Editing an antibody Fv against a carrier domain-containing protein

Our target is a carrier domain-containing protein from Gammaproteobacteria, possibly just one domain of it, with this sequence: MERRRQIKQFVLQNFLFSDKEDAIDDHDSLIRGGIVDSTGIHELILFLEQNYQISVTPEEMTPATFDSIHSVDAFVTRKLLA

We start from this Fv, numbered sequentially along each chain: VH: QVQLVQSGAEVKKPGSSVKVSCKASGGTLRGGYVSWVRQAPGQGLEWMGWILPSLGTTNYAQKFQGRVIITADESSNTAYMELNSLKSEDTAVYYCAKRVRERGDDDDDGGYKINIIWGQGTMVTVSS VL: DIVLTQTPLSLPVSLGDQASISCRSSQSLLNEDFNDYYHWYLQKPGQSPKLLIYKASNRASGVPDRFSGSGSGTDFTLKISRVEAEDLGVYFCSQVDLDLRRTFGAGTKLELK

Every structure and binding effect here is predicted by computation, and none is measured.

We begin with VH G32->L / VH L52->Q, and this variant is expected to be a much weaker binder than the starting Fv, our working design. VH G32, in CDR-H1, makes a backbone-to-backbone hydrogen bond with target N51, while VH L52, in CDR-H2, rests against target Y52. The variant cannot be placed reliably, so its contacts are unknown. Giving glycine a side chain could strain the loop, and glutamine changes a nonpolar contact, but we cannot separate the two.

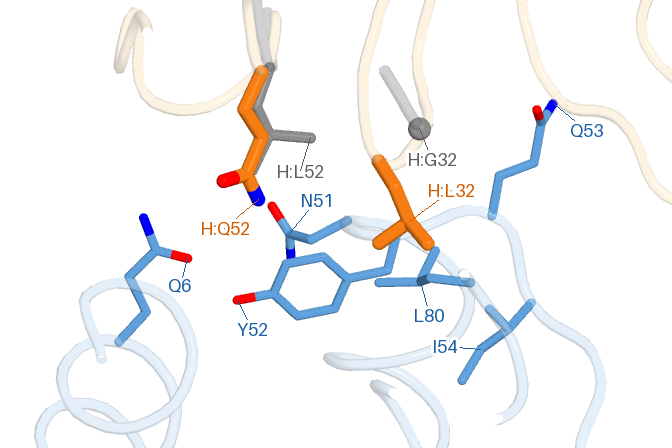
VH G32->L / VH L52->Q overlaid on the earlier pose near target N51 and Y52, with old side chains gray, new ones orange and target residues blue. In every panel, a dashed line is a polar contact in that particular model; some don't hold up in repeat predictions, and the text doesn't count them.

Next is VL L100->I, which is predicted to weaken binding. The leucine, in CDR-L3, meets target L80, and with isoleucine the pose becomes uncertain. These side chains are equally large and similarly hydrophobic, so shape is the likely issue: isoleucine branches closer to the backbone.

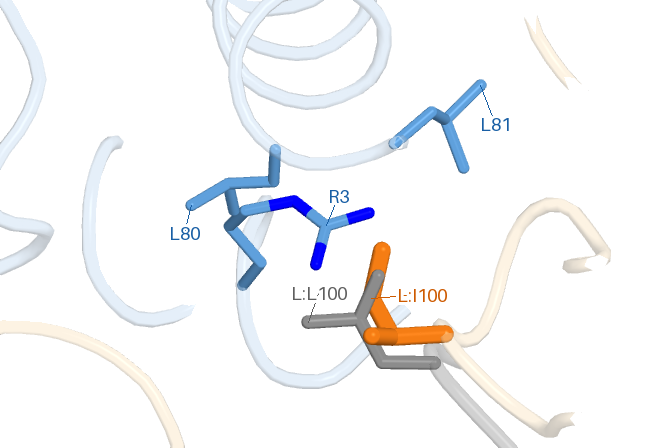
VL L100->I with target R3, L80 and L81.

With VL Y37->F / VL R102->I, we expect a much weaker binder. VL Y37, in CDR-L1, lies against target L81, and VL R102, in CDR-L3, hydrogen-bonds to the backbone of A82, the target's terminal residue. No dependable pose emerges. Isoleucine's side chain cannot make that bond and phenylalanine lacks tyrosine's hydroxyl, so either loss might matter.

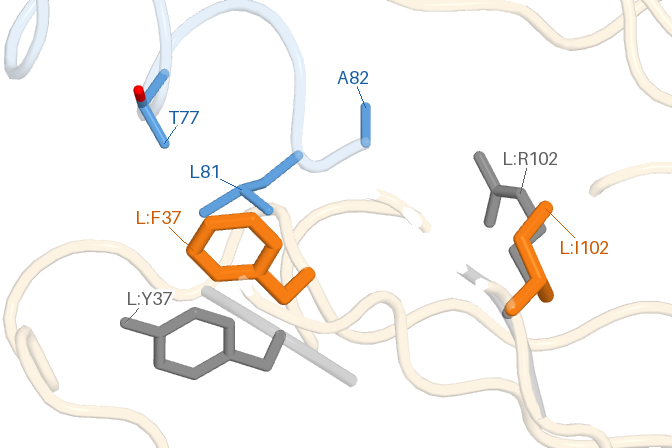
VL Y37->F / VL R102->I overlaid on the earlier pose, with target T77, L81 and A82.

The pair VH S54->A / VL D97->N is predicted to weaken binding greatly. VH S54, in CDR-H2, hydrogen-bonds to both the side chain and backbone of target N51, whereas VL D97, in CDR-L3, only grazes target L81. The variant's placement is unresolved. The missing serine hydroxyl is a plausible cause, though losing the aspartate's charge could contribute too.

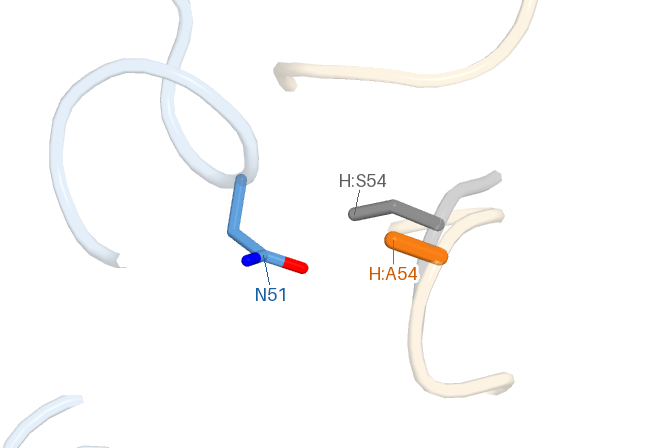
VH S54->A beside target N51.

Now take VL V96->L, which is expected to make a far weaker binder. This CDR-L3 valine sits against target L81, and the leucine version yields no trustworthy complex. Since leucine is also hydrophobic and only one carbon larger, we can infer that there may be little spare room here.

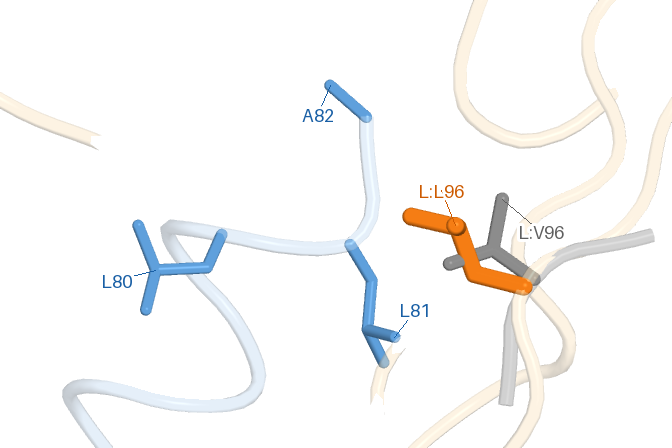
VL V96->L overlaid on the earlier pose, with target L80, L81 and A82.

VH L52->K is predicted to weaken binding sharply. It replaces the leucine touching target Y52 with a long, positively charged side chain, and the model no longer settles on a pose. Perhaps this spot cannot accommodate the length, or offers nothing to compensate a partly buried charge.

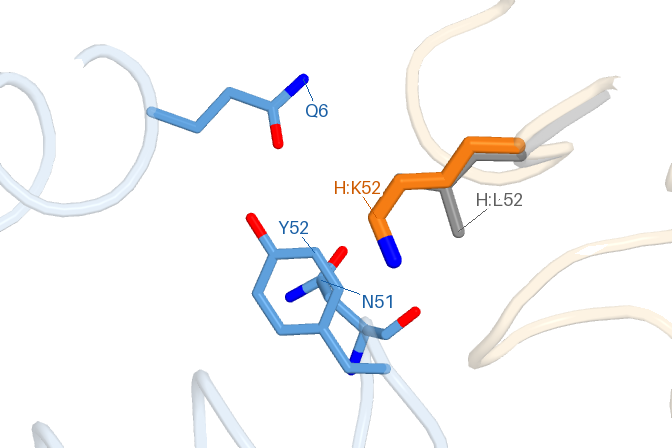
VH L52->K overlaid on the earlier pose, with target Q6, N51 and Y52.

Further along CDR-H2, VH L55->F is predicted to strengthen binding. The leucine contacts target Q6, N51 and Y52, and phenylalanine keeps these while reaching target F47. Elsewhere, VH Y33 loses contact with target Y52, and VH S54 loses its bond to the backbone of target N51. The broader ring apparently fills this partly aromatic patch well enough to outweigh those losses. This variant becomes the working design.

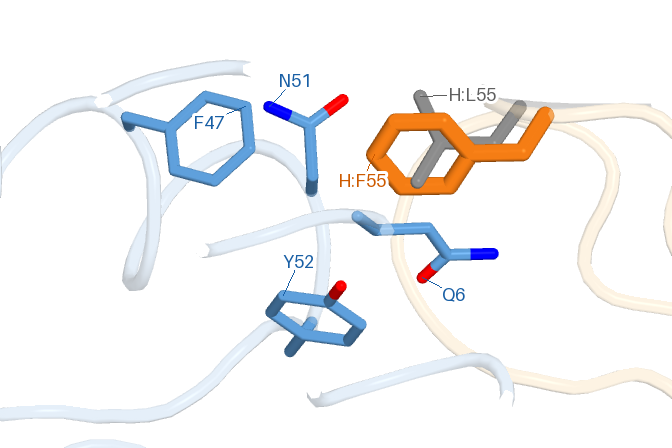
VH L55->F among target Q6, F47, N51 and Y52.

In the framework, VL Y54->F is predicted to leave binding about the same. The tyrosine leans on target A82, which phenylalanine only brushes, while VH R101 gains a hydrogen bond to the backbone of target Q53. The hydroxyl seems to matter little. We keep the working design, with its tyrosine.

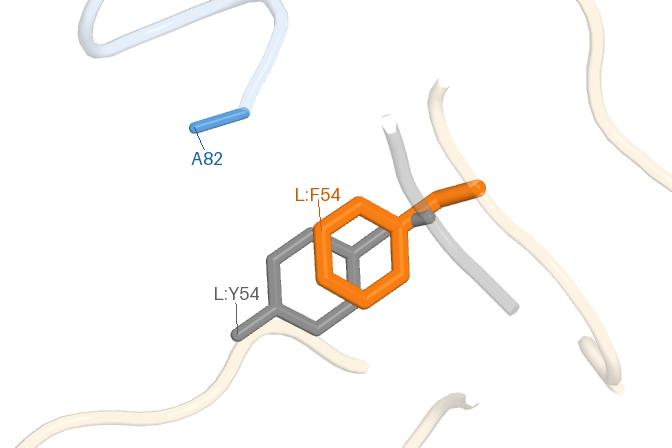
VL Y54->F beside target A82.

The variant VH L52->Q / VH G104->V is expected to be a stronger binder. VH Q52 trades the leucine's contact with target Y52 for a hydrogen bond to target Q6, a natural pairing of neutral amides. VH position 104, in CDR-H3, has no lasting target contact before or after. The backbone of VH R30 gains a bond to target Q53, and VH S54 loses its hold on target N51.

The glutamine offers the more visible explanation, but the valine could influence its loop, so we carry both forward without crediting either alone. Remember that our opening variant also had VH Q52. That casts suspicion on VH L32, although the background has since changed.

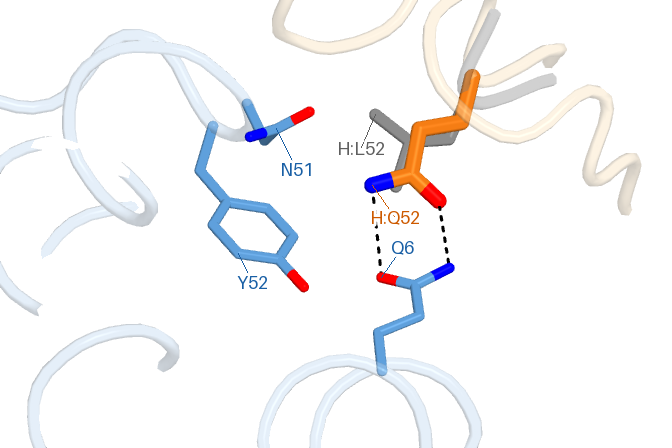
VH L52->Q with target Q6, N51 and Y52.

Staying in CDR-H3, we try VH R101->L, and it is predicted to strengthen binding. The arginine lies along target Q53 and I54, hydrogen-bonding to their backbones and to target S55. Leucine gives up those bonds but fits against the same stretch. Exposed hydrogen bonds compete with water, so a compact nonpolar cover may be worth more here than a flexible, charged one. The leucine joins the working design.

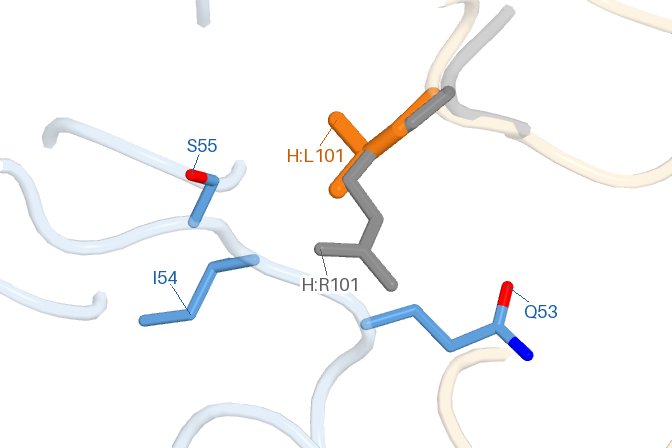
VH R101->L along target Q53, I54 and S55.

For VH G32->N / VH I114->Q, the prediction is weaker binding. VH N32 touches target Q53 but lacks the glycine's backbone bond to target N51. VH Q114, in CDR-H3, meets target A82 as isoleucine does, though with a more polar side chain. VH G31 gains a backbone bond to target Q53, and VL K55 gains contact with target L81. The shifted CDR-H1 bonding may be costly, or glutamine may suit the alanine poorly. We keep neither edit.

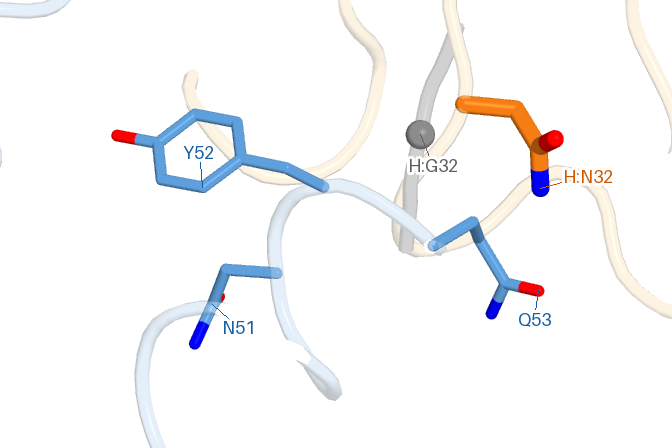
VH G32->N with target N51, Y52 and Q53.

VH T57->H / VL Y37->M is expected to give a weaker binder. In CDR-H2, the threonine touches target E2 and hydrogen-bonds to target Q6. Histidine keeps the bond and leans on Q6, leaving E2. Methionine preserves the tyrosine's contact with target L81. Meanwhile, the backbone of VL D33 gains a bond to target R78, and VH F55 loses target Y52. The bulkier histidine might disturb its neighbour, or methionine might support L81 less well than a rigid ring. Both edits are dropped.

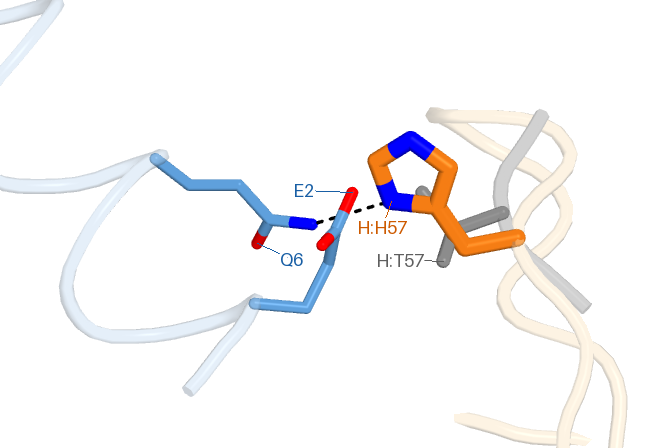
VH T57->H with target E2 and Q6.

Next, VH Q52->A / VH I114->W is predicted to weaken binding substantially. Alanine loses the hydrogen bond to target Q6 and finds no stable contact in its place. Tryptophan still meets target A82, with far more bulk than isoleucine. VH S54 regains contact with target N51, and VL H39 bonds to the backbone of target A82, evidently without compensating. The lost bond, crowding or both could be responsible, and the working design stands.

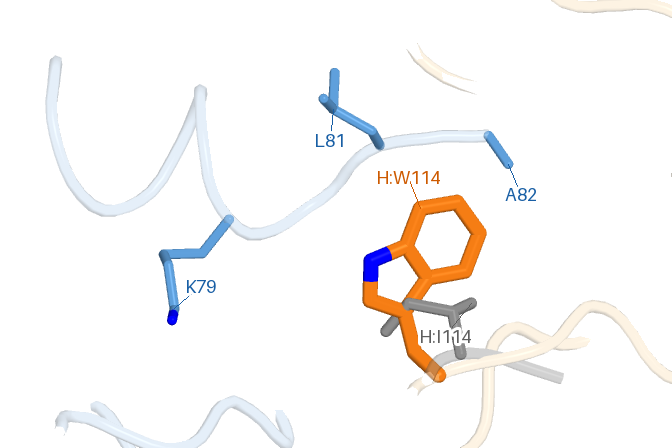
VH I114->W near target K79, L81 and A82.

On its own, VL Y37->F is expected to be a weaker binder than the working design. Both rings rest on target L81, and VL K55 gains contact with that leucine too, so the contacts do not explain the result. The hydroxyl may help organize the antibody itself. This edit could also have contributed when paired with VL R102->I earlier. We retain tyrosine.

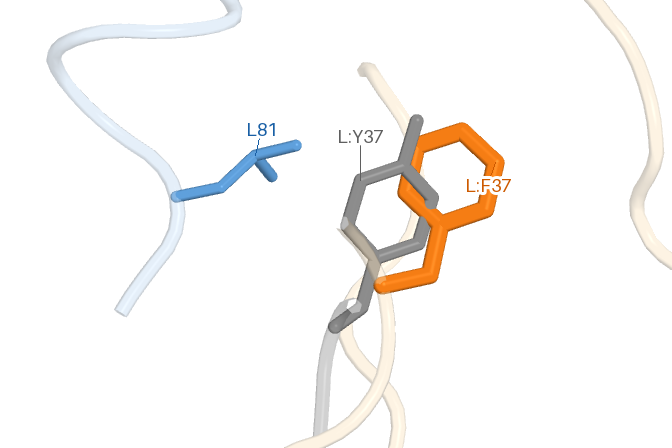
VL Y37->F beside target L81.

With VH I116->T / VL D33->G, we expect a stronger binder. VH position 116, in CDR-H3, makes no persistent target contact with either residue. VL D33, in CDR-L1, only skims target R78, and glycine loses even that. These contacts do not account for the gain. Glycine might let its loop settle differently, or threonine might alter CDR-H3, but neither is tested alone. We keep both.

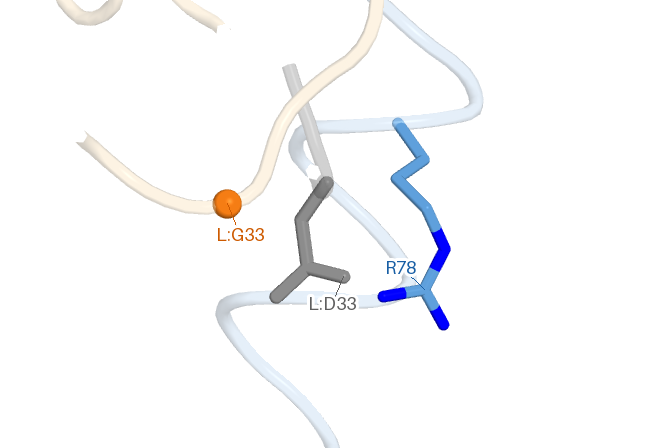
VL D33->G near target R78.

That gives us the best design overall, expected to be a much stronger binder than the start, with a confidently predicted interface. It carries VH L52->Q / VH L55->F / VH R101->L / VH G104->V / VH I116->T / VL D33->G, and its sequence is: VH: QVQLVQSGAEVKKPGSSVKVSCKASGGTLRGGYVSWVRQAPGQGLEWMGWIQPSFGTTNYAQKFQGRVIITADESSNTAYMELNSLKSEDTAVYYCAKRVLERVDDDDDGGYKINTIWGQGTMVTVSS VL: DIVLTQTPLSLPVSLGDQASISCRSSQSLLNEGFNDYYHWYLQKPGQSPKLLIYKASNRASGVPDRFSGSGSGTDFTLKISRVEAEDLGVYFCSQVDLDLRRTFGAGTKLELK

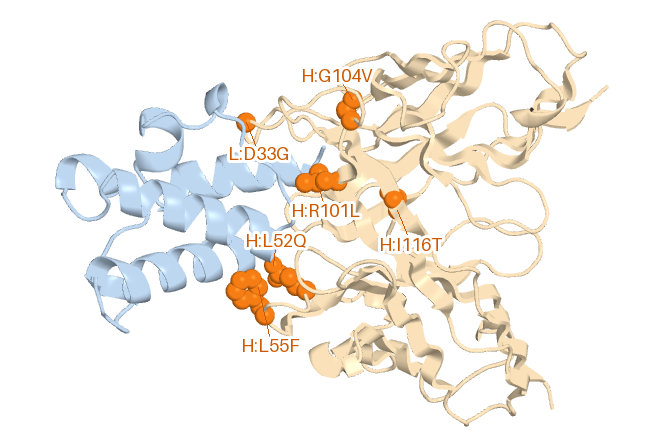
The whole final complex, with the target pale blue, the binder pale orange and side chains that differ from the start as orange spheres.

So what does this target want? Around target Q6, F47, N51 and Y52, the predictions favor an aromatic ring at VH F55 with neutral polar neighbours. In the final model, VH Q52 bonds to target Q6, VH S54 and the backbone of VH G32 bond to target N51, and VH T57 touches target E2. Along target Q53 to S55, the predictions favor nonpolar VH L101 over arginine, while VH K98 and VH R99 supply hydrogen bonds to target Q53.

At the target's C-terminal end, they favor closely fitted hydrophobic and aromatic side chains. VH Y33 and VL L100 meet target L80. VL L29, VL F34, VL Y37 and VL V96 surround target L81, with VL F34 also covering target A74, T77 and R78.

The predictions argue against lysine at VH 52, and against even conservative swaps such as leucine at VL 96, isoleucine at VL 100 and phenylalanine at VL 37. Less certainly, because the evidence comes from paired edits, they favor leaving VH G32, VH S54, VH T57, VH I114 and VL R102 as they are, and keeping the amide at VH Q52.